Fitting a minibinder to a GIY-YIG domain protein

A protein surface that mixes oily side chains with charged ones poses an awkward problem: a binder has to cover the former without leaving the latter cut off from both water and a partner. An 88-residue helical minibinder faced such a site on a GIY-YIG domain-containing protein from Nitrososphaerota. All structures and outcomes here are computed predictions, plausible but untested by experiment.

Target sequence: MELLDDKMRVWLESAKFVKPNPGVYVLYNRSKHPIYIGETSNLEETFTKYVDTDFEDNECMKKTQYYQRVFEDNPKELQLQLIEQFRNETNELPSCNSEIKVETR

Starting binder: GDEEEEEGESSRRLAFKIKKPEFKELAELAKEDKKASDLIKSVIKYANNPEYFDDLIDNAEELAENYPDKPAYKKYKDILKKIKEANQ

Predicted starting complex, target first:
């Protein structure tokens, strides 16, 4: 299931050369299943951090093999829409969003 | 990704060959910028994975769009496309 109107991209070190624009991104495991829906005010900063730190050593997100991203001026709103869409279709959050959600309790 | 049926075959095959003239062109561009230097290492690393090469080209294009004052990034992208075409 592809959640964004973007092509499926392989997660390479060069992913960090994305424009420094606000946006939403989806990370996928090697089976091309969504594992994380994220938003950022700066895609270049976020992807650079993920590439340089191997997702800050997060064991869930380190399973990333593919991604999509779009430029979006209201990234939090689009992120919430995509999370709701995913939950409506699968009855779950993406696995890495569930893990991060625990910290908000 | 590592699909098992493709892994068993692709681990011993070279999908792309980079000829000496094309490598020299990339190396010249790498002297102009550190980002171009990082890309040349990726070309060598991923030359054996054609699906990865398409994404390298797309990422190089985005880099060129971020820095339109640096024509080296467009030339780098064009050389990558030439390498891909020569290996089809």
């Amino acid at each position: 299931m592809e959640l964004l109107d973007d092509k499926m991209r392989v997660w390479l070190e060069s992913a960090k050369f994305v424009k420094p624009n606000p946006g939403v991104y989806v990370l996928y495991n090697r089976s091309k299943h969504p594992i994380y829906i994220g938003e950022t005010s700066n895609l270049e900063e976020t992807f650079t951090k993920y590439v340089d730190t191997d997702f800050e050593d997060n064991e869930c997100m380190k399973k990333t093999q593919y991604y999509q991203r779009v430029f979006e001026d209201n990234p939090k709103e689009l992120q919430l829409q995509l999370i709701e869409q995913f939950r409506n279709e699968t009855n779950e959050l993406p696995s890495c969003n569930s893990e991060i959600k625990v910290e908000t309790r | 990704g590592d699909e098992e049926e493709e892994e068993g075959e692709s681990s011993r095959r070279l999908a792309f060959k980079i000829k000496k003239p094309e490598f020299k062109e990339l190396a010249e561009l790498a002297k102009e910028d550190k980002k171009a230097s990082d890309l040349i290492k990726s070309v060598i690393k991923y030359a054996n994975n054609p699906e990865y090469f398409d994404d390298l080209i797309d990422n190089a294009e985005e880099l060129a769009e971020n820095y339109p004052d640096k024509p080296a990034y467009k030339k780098y992208k064009d050389i990558l496309k030439k390498i891909k075409e020569a290996n089809q």

The binder's third and fourth helices lay against the target, mainly along its stretch from K7 to K19. Each variant made two swaps in the parent sequence, meaning the best binder so far.

The first variant changed G to A at position 1, which had no lasting target contact, and L to F at position 63, which rested on target F17. So edited, the binder was predicted to bind less strongly. No reliable bound structure emerged. Phenylalanine may have been too bulky beside F17, though neither swap was tested alone.

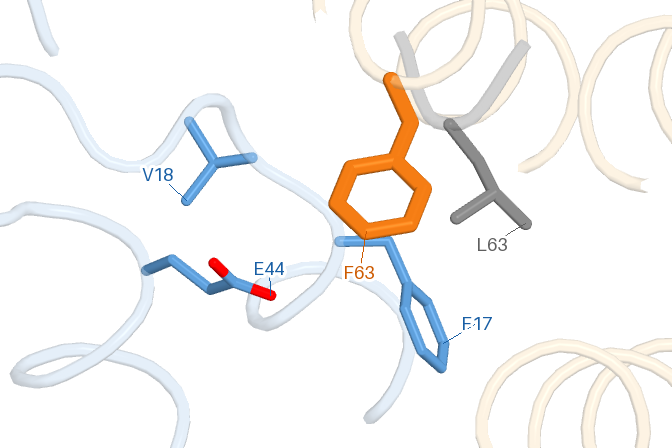
L to F at position 63 near target F17, V18 and E44, with the old side chain gray, the new one orange and target residues blue. Each close-up shows one of several predicted models, with close polar atoms joined by dashes; the text counts only contacts that most of the models share.

Next came L to Y at position 39, another neighbor of target F17, and Y to F at position 67, a loop residue grazing target E44. This variant was modelled as engaging the target less strongly than the parent sequence. Its placement was uncertain, but a large ring with a polar tip might fit poorly in leucine's space.

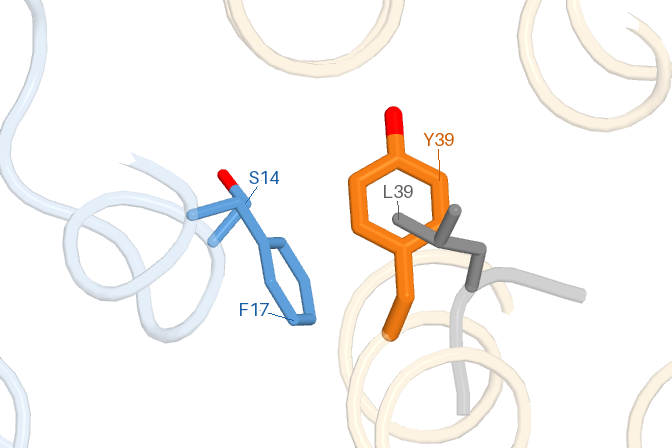
L to Y at position 39, beside target S14 and F17.

Swapping L to D at position 63 and Y to K at position 67 again altered the residues facing target F17 and E44. The prediction was a less potent binder, with no dependable pose. Aspartate is costly to bury against an aromatic ring, which may have contributed.

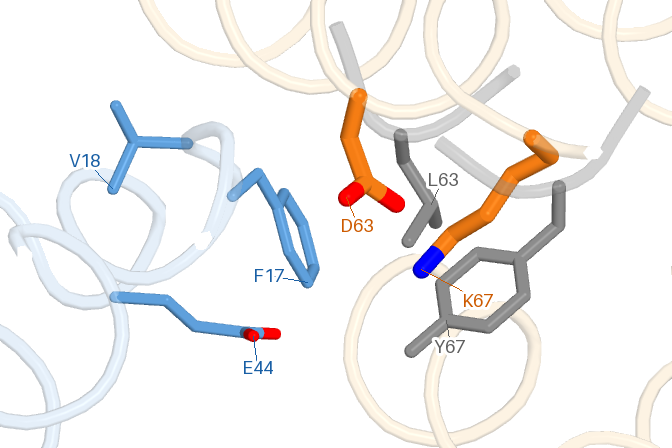
L to D at position 63 and Y to K at position 67, near target F17, V18 and E44.

K to R at position 35 was paired with E to R at position 62. The lysine had touched target F17. The glutamate had lain against target V18 and K19, hydrogen-bonding to the K19 backbone and forming a salt bridge with R69. Against the parent sequence, the pair likely lost heavily on binding. No clear pose was found, but reversing the charge could have turned attraction to R69 into repulsion.

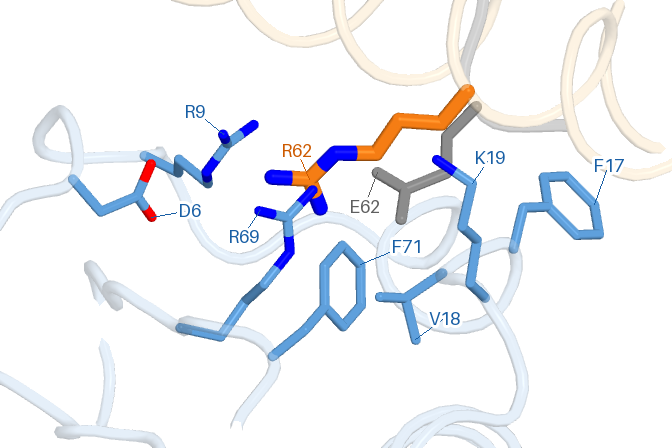
E to R at position 62, laid onto the parent's pose near target V18, K19 and R69.

Another variant took K to I at position 45, which brushed target E13, and Y to L at position 52, which covered target V10 and L12. With these swaps, binding was expected to be poorer. The complex could not be placed reliably; perhaps leucine covered less of that oily patch than tyrosine had.

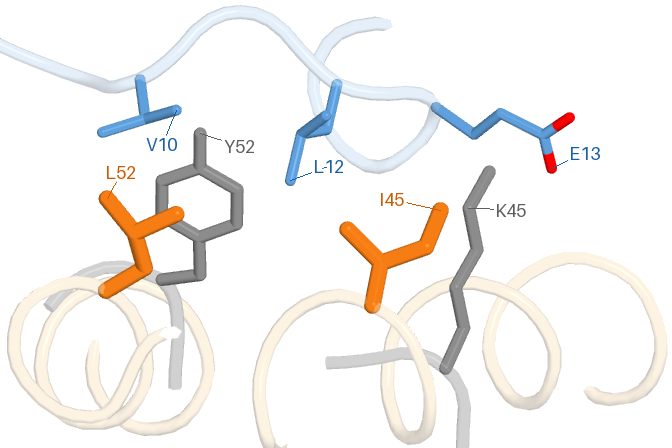
Y to L at position 52 and K to I at position 45, with target V10, L12 and E13.

S to I at position 42, in the third helix, came with N to Q at position 87, in the fifth. Neither old residue had consistently touched the target. The predicted verdict on binding was greatly improved, and both swaps entered the parent sequence. Binder I42 now nestled against target E13, S14 and F17, while binder Q87 stayed unengaged. Elsewhere, binder K35 gained a salt bridge to target E44, binder N59 gained a hydrogen bond to target Y67, and binder D55 lost its bridge to target K7. Isoleucine plausibly filled a gap that serine was too small and polar to fill, although its effect was not isolated.

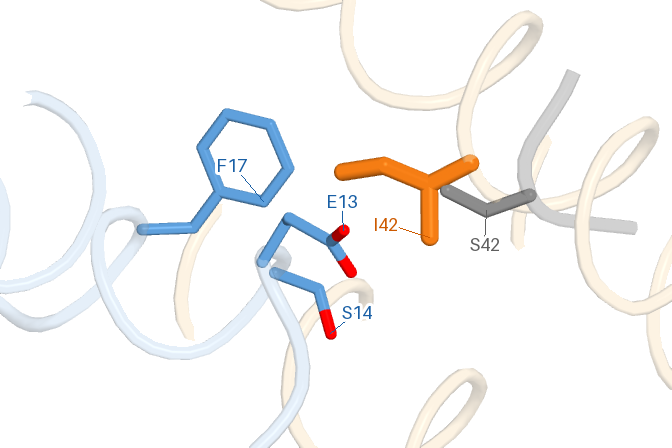
S to I at position 42, with target E13, S14 and F17.

N to Y at position 59 replaced a hydrogen-bond partner of target S14 and Y67, while L to M at position 63 altered a contact with target F17. Edited this way, the binder was predicted to bind far less strongly. It shifted, putting its Y59 against target F17 and V18, while its M63 lost steady contact and its D55 left the backbone of target V10. The ring may not have fitted asparagine's small polar niche.

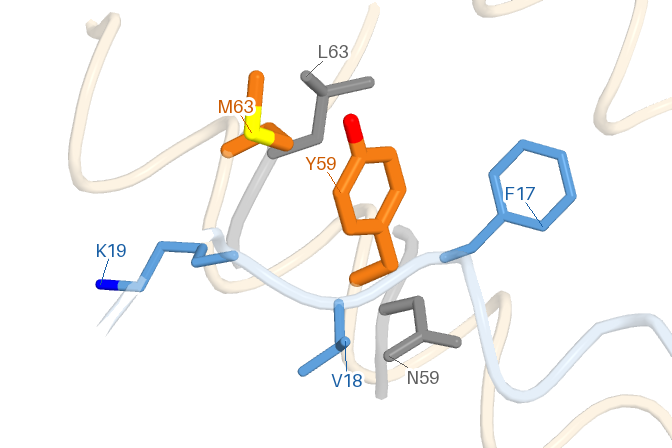
N to Y at position 59 and L to M at position 63 near target F17, V18 and K19, with the old binder laid onto the new pose.

K to W at position 35 and N to F at position 59 replaced the residues meeting target F17 and E44, and target S14 and Y67, respectively. In the model, this variant engaged the target much less strongly than the parent sequence. Its pose was unresolved, but losing both a salt bridge and hydrogen bonds would be a reasonable explanation.

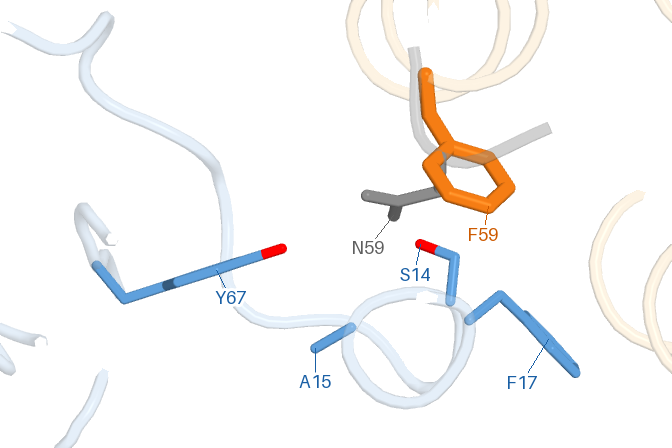
N to F at position 59, near target S14, F17 and Y67.

Then came L to S at position 56, which sat on target L12, and E to L at position 62, the partner of target R69. These swaps were predicted to leave the binder far less potent. The binder moved, with its S56 out of steady contact and its L62 against target S14. New salt bridges to target K7 and R9 apparently could not make up for the lost packing and the bridge to R69.

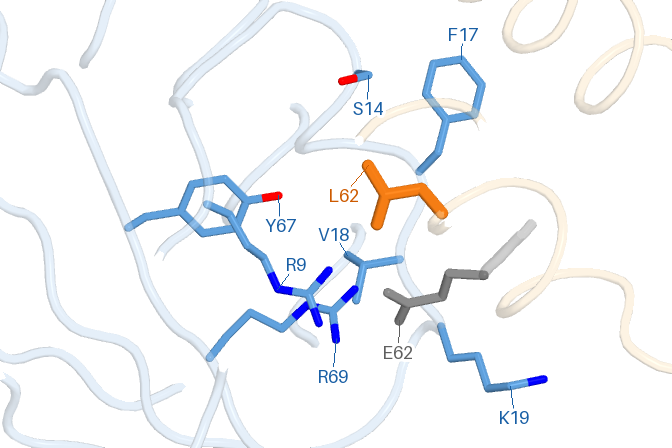
E to L at position 62, with target S14, V18, K19 and R69.

E to Q at position 62 neutralized the charge facing target R69, and L to K at position 63 added one beside target F17. Against the parent sequence, this likely lost on binding by a wide margin. No trustworthy pose resulted. Glutamine cannot form a salt bridge and lysine is hard to bury, so either could have been responsible.

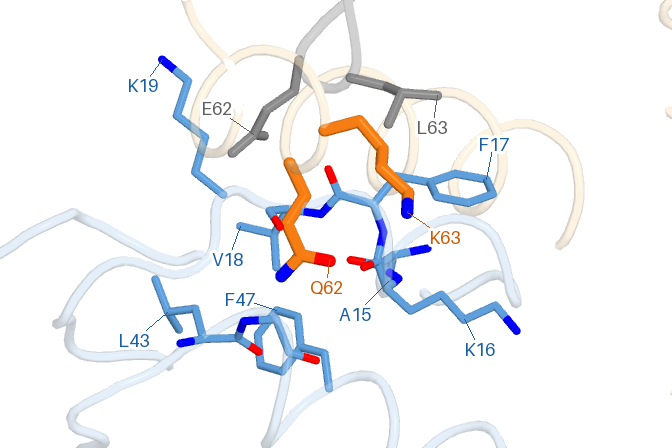
E to Q at position 62 and L to K at position 63, laid onto the parent's pose near target F17, V18, K19 and E44.

K to F at position 45, by now salt-bridged to target E13, accompanied N to R at position 59, beside target S14 and Y67. With both made, binding was expected to be much poorer. The geometry was uncertain, but phenylalanine offers E13 no opposite charge, and arginine, though polar, may have been too long to replace asparagine.

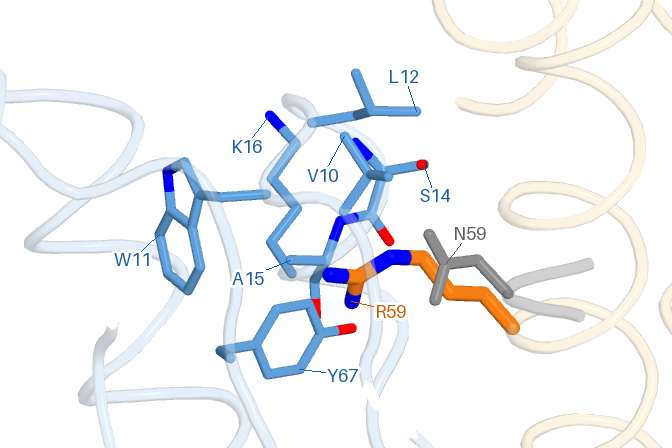
N to R at position 59, laid onto the parent's pose near target L12, S14 and Y67.

Y to F at position 46 and L to F at position 56 changed two residues lying on target L12; the tyrosine had also hydrogen-bonded to target E13. The computed verdict on binding was sharply worsened. With no convincing pose, the missing hydroxyl and crowding around L12 both remained possible causes.

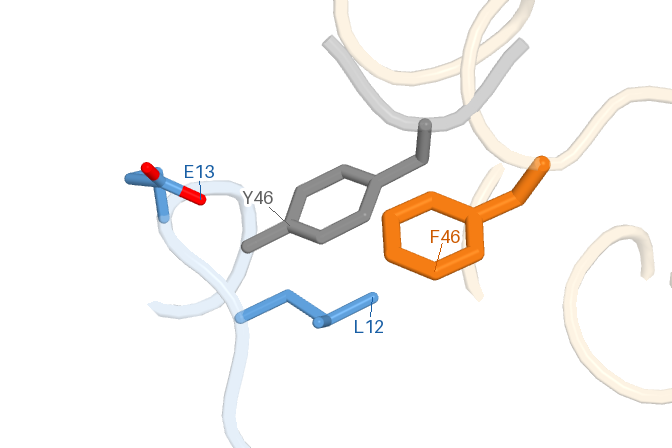
Y to F at position 46, beside target L12 and E13.

K to S at position 19 and N to H at position 49 altered binder loop residues with no regular target contact. With these swaps, the binder was predicted to bind more strongly, and both were carried forward. Neither new residue engaged the target. Binder K34 gained a salt bridge to target D52, although binder D38 also came near that like charge. These contacts did not clearly explain the gain.

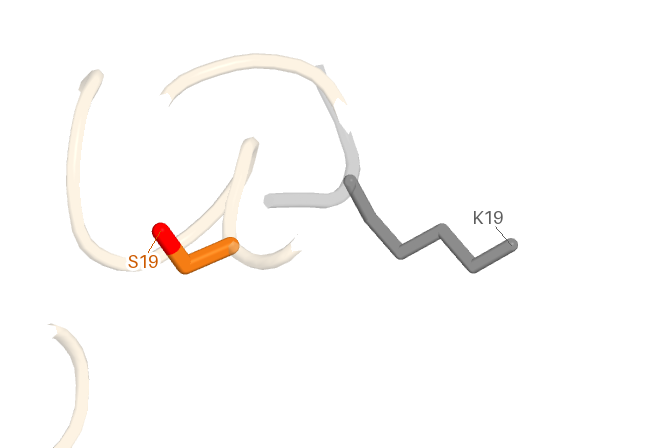
K to S at binder position 19, with the old binder laid onto the new pose and no target residue near enough to draw.

D to A at position 55 removed a side chain hydrogen-bonded to the backbone of target V10, and N to L at position 59 removed the one bonded to target S14 and Y67. This variant was modelled as engaging the target far less strongly than the parent sequence. Binder A55 made no lasting contact, while L59 leaned on target S14 and F17. The oily contact probably did not repay the lost hydrogen bonds.

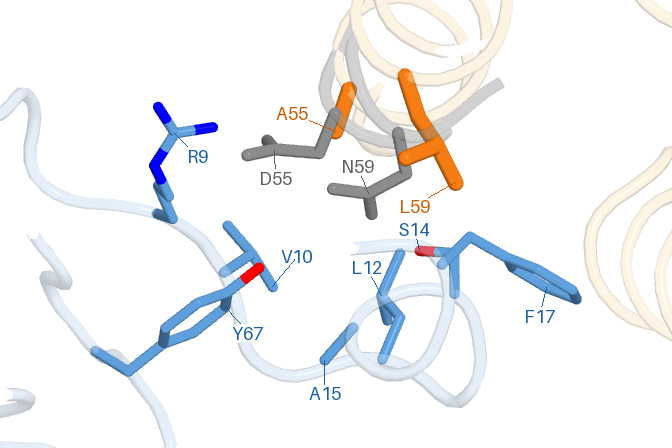
N to L at position 59 and D to A at position 55, with target V10, S14, F17 and Y67.

D to Q at position 38, salt-bridged to target K16 but close to target D52, was combined with K to L at position 75, outside the interface. The binder was predicted to be about equally potent, so the parent sequence stayed. Binder Q38 touched target F17, and binder K34 was no longer near target K16 or D52. Lost attractions and relieved repulsions may have roughly cancelled.

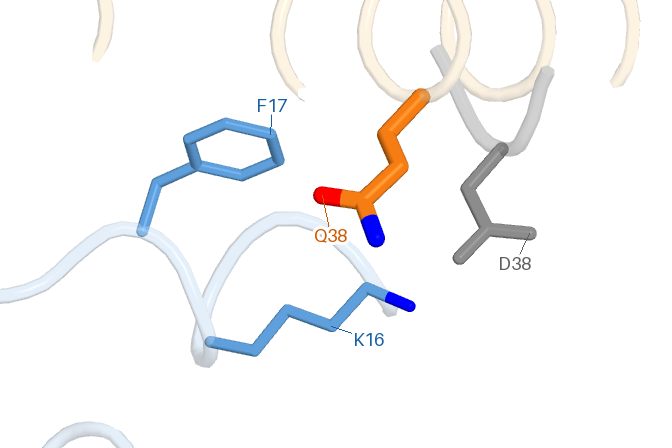
D to Q at position 38, near target K16 and F17.

N to L at position 59, facing target S14 and Y67, was also tried with K to H at position 77, which had no steady partner. Against the parent sequence, this likely lost badly on binding. Binder L59 again met target S14 and F17, and binder H77 stayed clear. Leucine is close to asparagine in size, which suggests that the missing hydrogen bonds mattered, beyond any question of bulk.

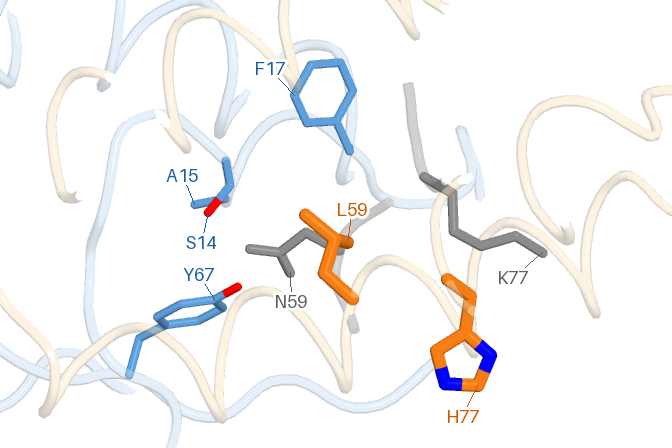
N to L at position 59 and K to H at position 77, with target S14, F17 and Y67.

The best design overall, predicted to bind far better than the start, carried K to S at position 19, S to I at position 42, N to H at position 49 and N to Q at position 87.

Final binder: GDEEEEEGESSRRLAFKISKPEFKELAELAKEDKKASDLIKIVIKYANHPEYFDDLIDNAEELAENYPDKPAYKKYKDILKKIKEAQQ

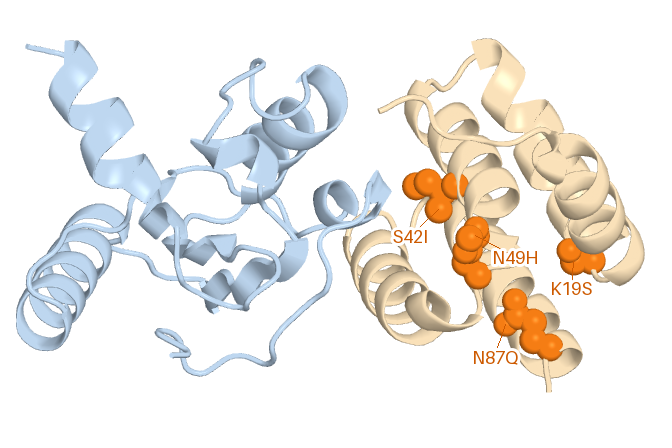
The whole final complex, with the target pale blue, the binder pale orange and side chains that differ from the start as orange spheres.

The predictions favored a binder that covered two oily patches. Binder L39, I42 and L63 gathered around target F17, where medium-sized aliphatic side chains seemed to suit. Binder Y46, Y52 and L56 covered target L12, with Y52 also reaching V10.

Around those patches, they favored closely matched polar partners: asparagine at binder position 59 for target S14 and Y67, glutamate at 62 for target R69 and the K19 backbone, aspartate at 55 for the target's V10 backbone, and lysines at 35 and 45 for target E44 and E13. Position 38 appeared to tolerate glutamine. Because swaps came in pairs, each position's role is an inference, but the predictions argued against putting rings or charges in place of the interface leucines, removing the negative charge at 62, or placing a bulky or oily side chain at 59.